User: The target is a peptidyl-prolyl cis-trans isomerase from Actinomycetes.

Target sequence: MENMNVSGEFGRKPTLEFTDSTPSDELLVEVLHEGDGQVVEPGDTIHCHYLGQVWDGNVFDNSYDRGAPLSFQIGVGMVIPGWDEGLVGKRVGDRVLLSIPAELGYGERGVPQAGIPGGATLVFVTDILGVN

Starting minibinder: DEEVERLKRELDELYERILEILRELGFREPGEIRFGPAPFEDMKEAIEENPDISEEEARRAIEELRRIFLRARRIRKFLRRKKREEERRR

Every gain, loss or unchanged result here, like every structure, is computed rather than measured.

What happens with Gly36Trp and Pro37Val together in the binder?

Reply: This mutant scores far below the starting design, which remains the parent. In the parent's loop, the Gly36 backbone hydrogen-bonds to target Tyr106, while Pro37 nestles among target Tyr50, Ile80, Trp83 and Phe124 and forms a backbone hydrogen bond with Ile80. The mutant cannot be placed reliably on the target, and the effects of its two substitutions cannot be separated.

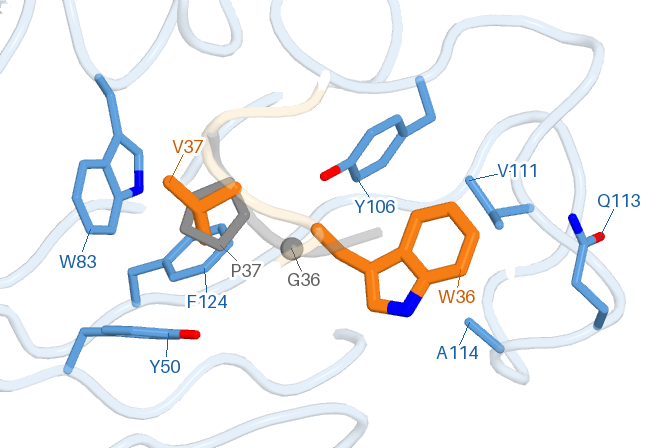
Gly36Trp and Pro37Val, with old side chains in gray, new ones in orange, and target residues including Tyr50, Trp83 and Tyr106 in blue. In every panel, a dashed line is a polar contact in that particular model; the discussion ignores those that don't recur across predictions.

User: What about Pro37Asn alone?

Reply: It scores far below the parent, with no dependable binding mode. Asparagine offers a polar amide to a largely aromatic pocket and frees the backbone that proline constrains, so both fit and loop shape may suffer.

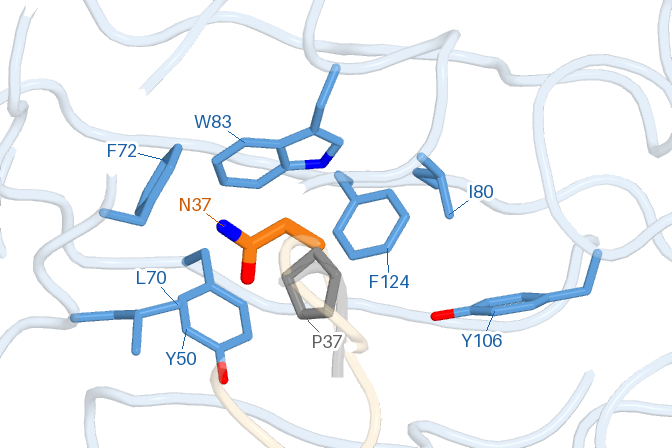
Pro37Asn with target Tyr50, Ile80, Trp83 and Phe124.

User: How does Phe35Trp do?

Reply: It scores about level with the parent and is not kept. Phe35, in the same loop, only grazes target Tyr106, Val111 and Gln113. The larger tryptophan rests against Val111, but that contact brings no evident benefit.

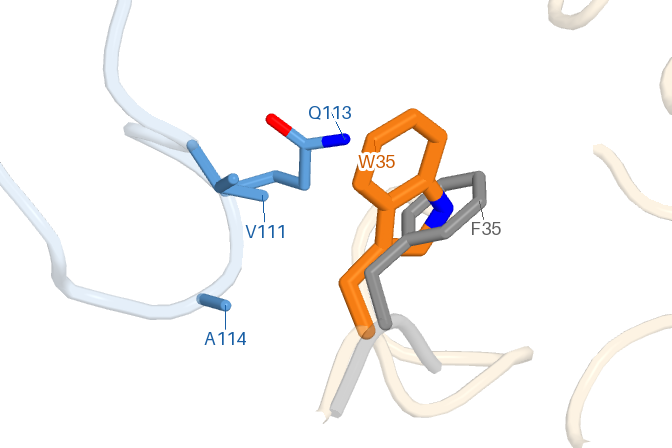
Phe35Trp with target Val111, Gln113 and Ala114.

User: And Arg34Lys?

Reply: This mutant scores above the parent and replaces it. Loop residue Arg34 forms a salt bridge with target Asp61 but also lies near the positive charge of target Arg66. Lysine holds no consistent target contact in this model. Relief from repulsion may outweigh the lost salt bridge.

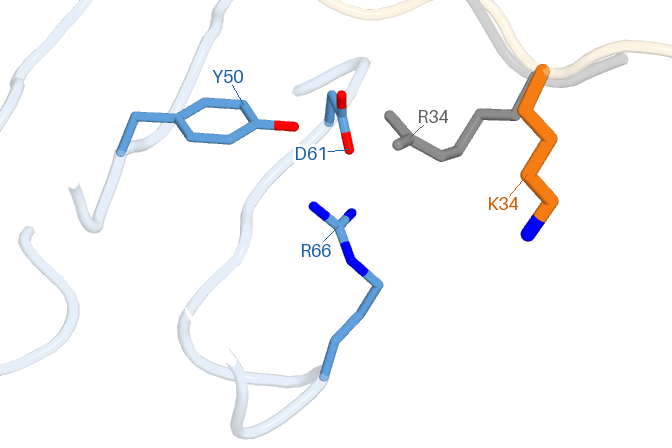
Arg34Lys with target Tyr50, Asp61 and Arg66.

User: What does Glu41Pro do?

Reply: It scores far below the parent. Glu41, in the binder's second helix, lies against target Phe72, whereas the mutant has no trustworthy placement. Proline lacks the backbone hydrogen used in helical bonding, so it may distort this helix as well as remove the contact.

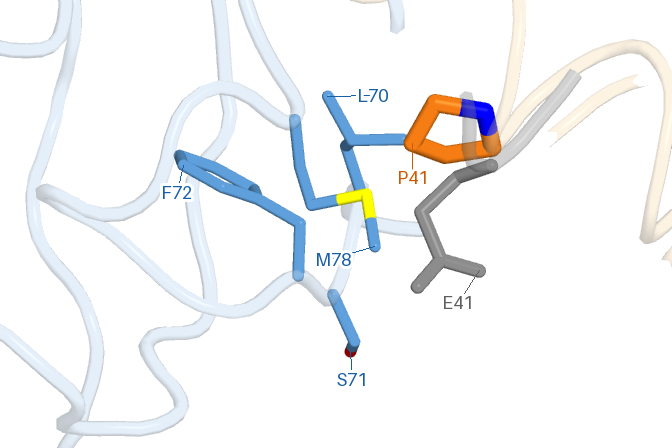
Glu41Pro with target Leu70, Ser71, Phe72 and Met78.

User: How does Pro37Phe compare?

Reply: The mutant scores far below the parent, and its position on the target is uncertain. Phenylalanine is hydrophobic, like the pocket around target Trp83 and Phe124, but probably cannot reproduce proline's compact shape and backbone geometry.

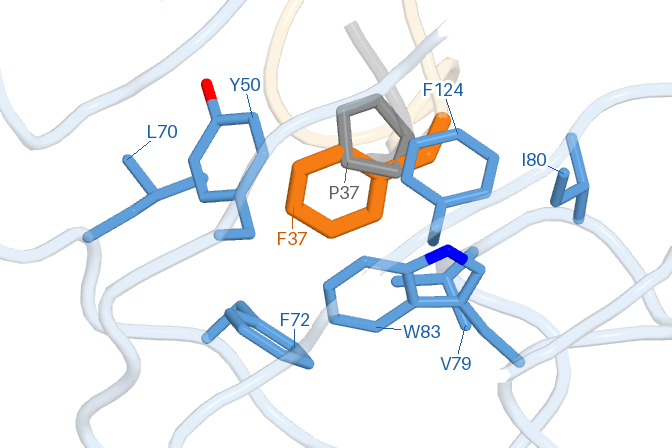
Pro37Phe with target Tyr50, Phe72, Trp83 and Phe124.

User: What about Phe69Ile with Leu70Glu?

Reply: Together they score far below the parent. From the binder's third helix, Phe69 and Leu70 both cover target Met78, and Leu70 also touches target Val76. No reliable complex emerges for the mutant. Losing an aromatic ring and adding a charge may spoil this hydrophobic patch, though neither substitution can be singled out.

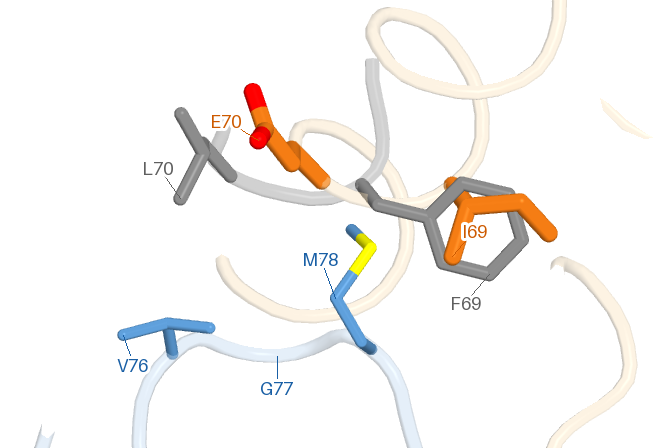
Phe69Ile and Leu70Glu with target Val76, Gly77 and Met78.

User: And Arg73Phe?

Reply: It scores above the parent and is carried forward with Lys34. Arg73, in the third helix, hydrogen-bonds to the backbone of target Gly75 and leans on Val76 and Gly77. Phenylalanine gives up that bond and lies against all three, suggesting that a flat, nonpolar ring suits this glycine-rich loop. The gain comes despite lost packing between binder Pro37 and target Ile80, binder Arg66 and target Met78, and binder Arg76 and target Pro81.

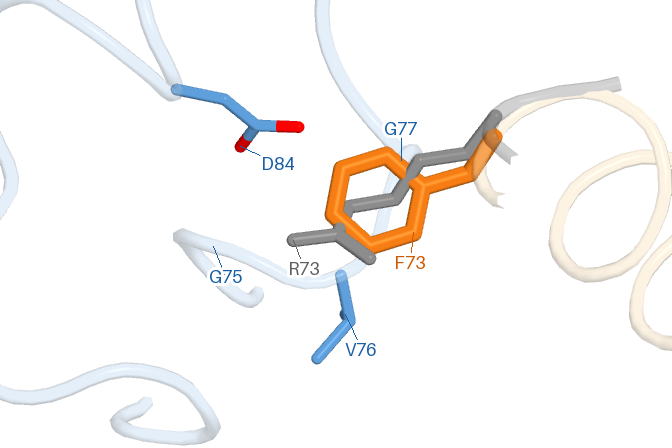
Arg73Phe with target Gly75, Val76, Gly77 and Asp84.

User: What is the effect of Gly36Ala?

Reply: This mutant scores far below the parent. Alanine keeps the backbone hydrogen bond to target Tyr106 and adds packing against target Phe60 and Tyr106. Binder Phe35 also gains a backbone hydrogen bond to Tyr106, and Pro37 reaches target Leu70. These contacts do not explain the drop; the loop may need a conformation that glycine adopts most easily.

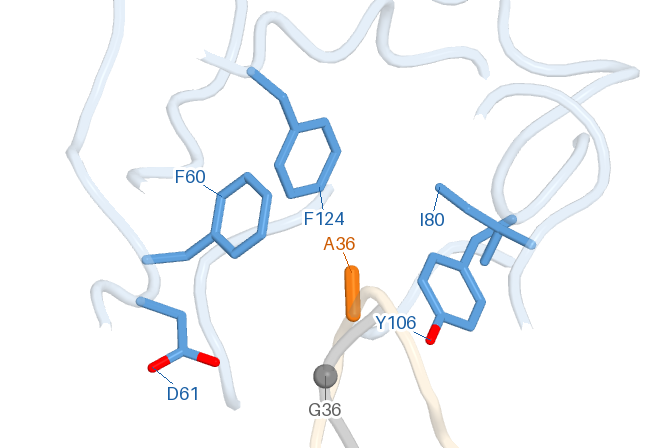
Gly36Ala with target Phe60, Asp61 and Tyr106.

User: How do Pro30Asp and Met43Leu fare together?

Reply: The pair scores above the parent, and both substitutions are kept. Neither binder position, 30 in the loop or 43 in the second helix, has a lasting target contact before or after. Binder Arg80 gains packing against target Glu85, but the contacts offer no clear cause. An effect on the binder's own structure is possible, from either substitution or both.

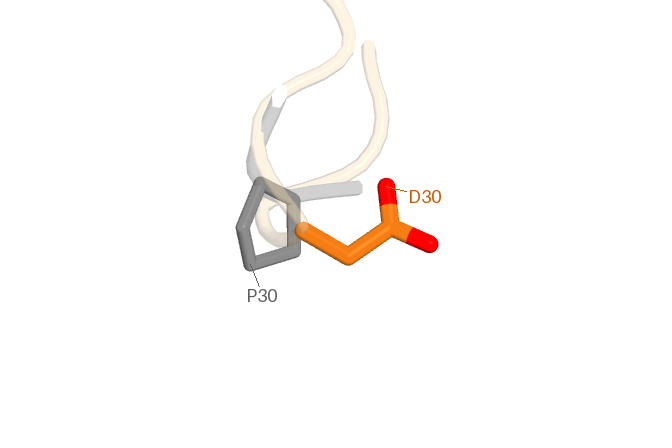
Pro30Asp, with no target residue near enough to be drawn.

User: What about Pro37Leu?

Reply: It scores far below the parent. Leucine retains proline's contacts with target Tyr50, Trp83 and Phe124 and the backbone bond to Ile80, and adds packing against target Leu70 and Ile80. Touching more of the pocket is not enough, which again suggests that proline's ring geometry matters.

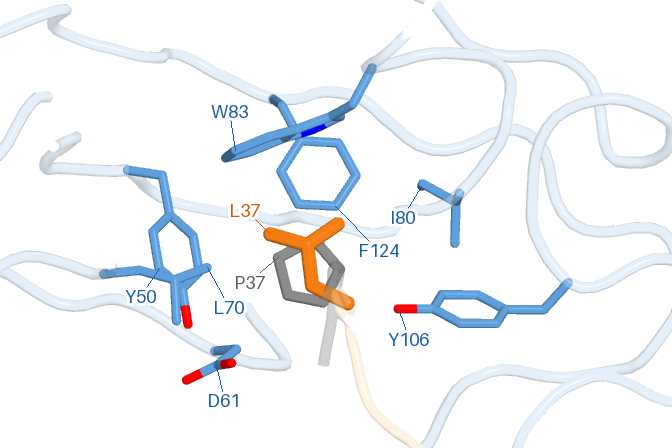
Pro37Leu with target Tyr50, Leu70, Ile80, Trp83 and Phe124.

User: And Gly36Lys?

Reply: That mutant scores far below the parent. The backbone bond to target Tyr106 survives, lysine meets target Asp61, and binder Phe35 settles against target Val111. The new charge sits near target Arg66, which may add a penalty. Since neutral alanine also fares badly, however, losing glycine's small size or flexibility is the likelier shared cause.

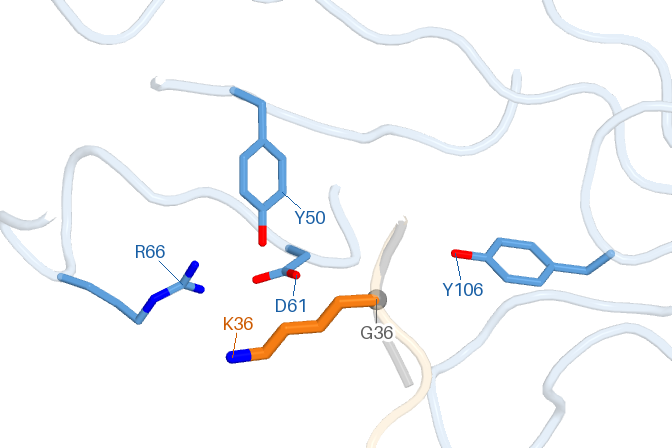
Gly36Lys with target Tyr50, Asp61, Arg66 and Tyr106.

User: What happens with Pro39Glu?

Reply: It scores below the parent. Pro39, in the second helix, rests on target Val79, while glutamate contacts target Ile80 instead. Binder Pro37 also gains packing with Ile80, and binder Ala38 with target Leu70 and Phe72. Proline may hold this segment in a more favorable position and better match the nonpolar valine.

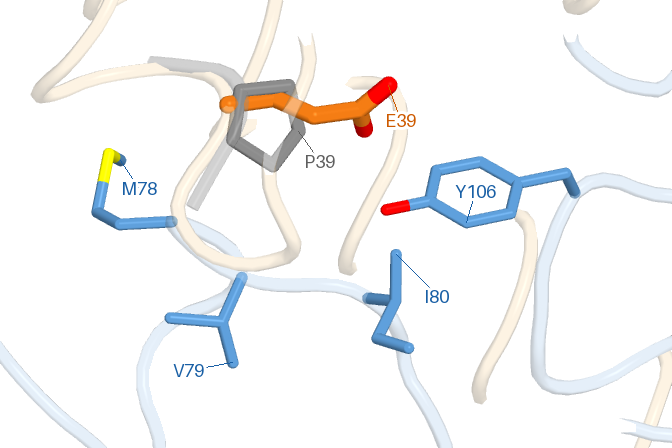
Pro39Glu with target Met78, Val79, Ile80 and Tyr106.

User: How does Phe73Ser do?

Reply: The substitution scores below the parent. Where phenylalanine covers target Gly75, Val76 and Gly77, serine only brushes the latter two. It is probably too small to supply the packing that either phenylalanine or arginine provides.

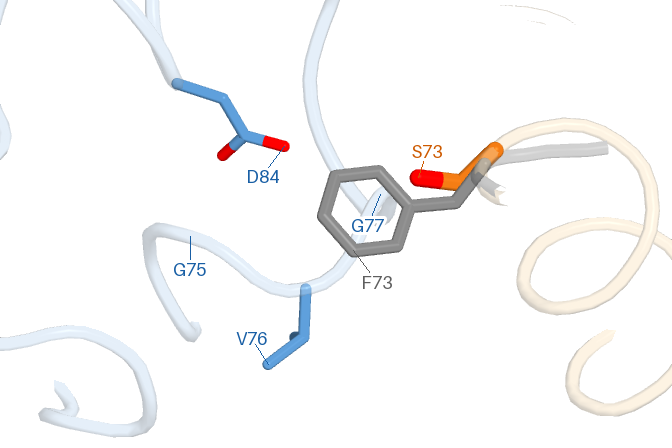
Phe73Ser with target Gly75, Val76 and Gly77.

User: What about Leu70Arg in the binder?

Reply: It scores on a par with the parent, so leucine stays. Leucine sits against target Met78, whereas arginine makes only glancing contact with target Val76 and Met78. This leucine's packing therefore seems dispensable, although that does not reveal which substitution harms the Phe69Ile and Leu70Glu mutant.

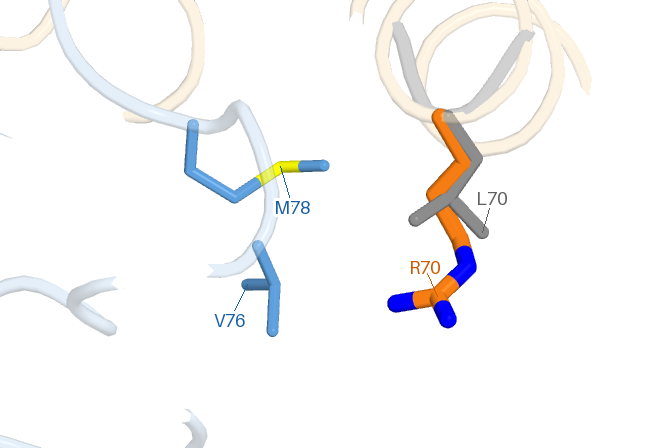
Leu70Arg with target Val76 and Met78.

User: And Phe73Glu?

Reply: It scores far below the parent. Of the ring's contacts, glutamate keeps only target Gly77, and it brings a negative charge close to target Asp84. Elsewhere, binder Lys34 approaches the like-charged target Arg66, and binder Arg80 loses its packing against target Glu85. Repulsion on top of lost packing could explain why the drop is larger than with serine.

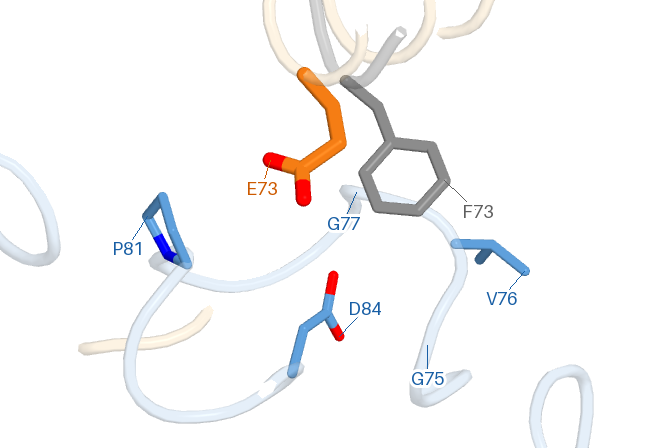
Phe73Glu with target Gly75, Val76, Gly77 and Asp84.

User: Which design is best overall?

Reply: The design carrying Pro30Asp, Arg34Lys, Met43Leu and Arg73Phe is best. It scores far above the start, and its interface is predicted with confidence.

Final sequence: DEEVERLKRELDELYERILEILRELGFREDGEIKFGPAPFEDLKEAIEENPDISEEEARRAIEELRRIFLRAFRIRKFLRRKKREEERRR

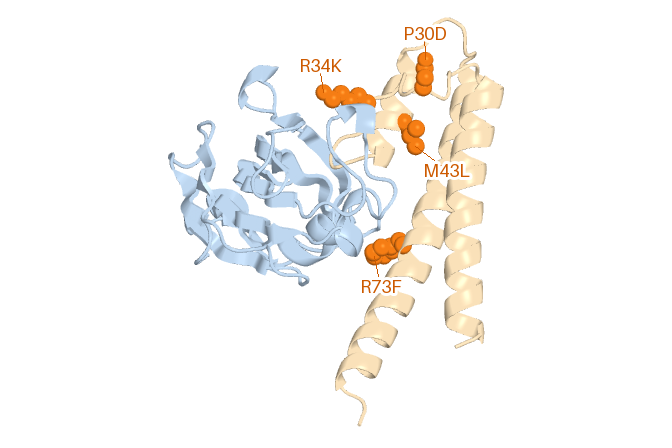
The final complex, with the target in pale blue, the binder in pale orange and side chains that differ from the start as orange spheres.

User: What does this target want from a binder?

Reply: The predictions favor a loop with glycine at 36 and proline at 37. Their backbones hydrogen-bond to target Tyr106 and Ile80, while the proline ring sits among target Tyr50, Trp83 and Phe124. Nearby, lysine is preferred to arginine at 34, where it touches target Ala114 in the final model.

Around that anchor, they favor mostly nonpolar packing: binder Phe73 across target Gly75 to Gly77, Pro39 on target Val79, and Phe40, Phe69 and Leu70 around target Met78, though position 70 tolerates arginine. Binder Glu41 lies against target Phe72, and Tyr15 against target Arg109. Modelled salt bridges join binder Asp12, Arg80 and Lys83 to target Arg109, Glu85 and Glu103, respectively, but no mutant tests them.

The predictions argue against replacing Gly36 or Pro37, even when the replacement adds contacts. They also disfavor proline at 41, glutamate at 39, Phe69Ile combined with Leu70Glu, and a small polar or especially an acidic side chain at 73.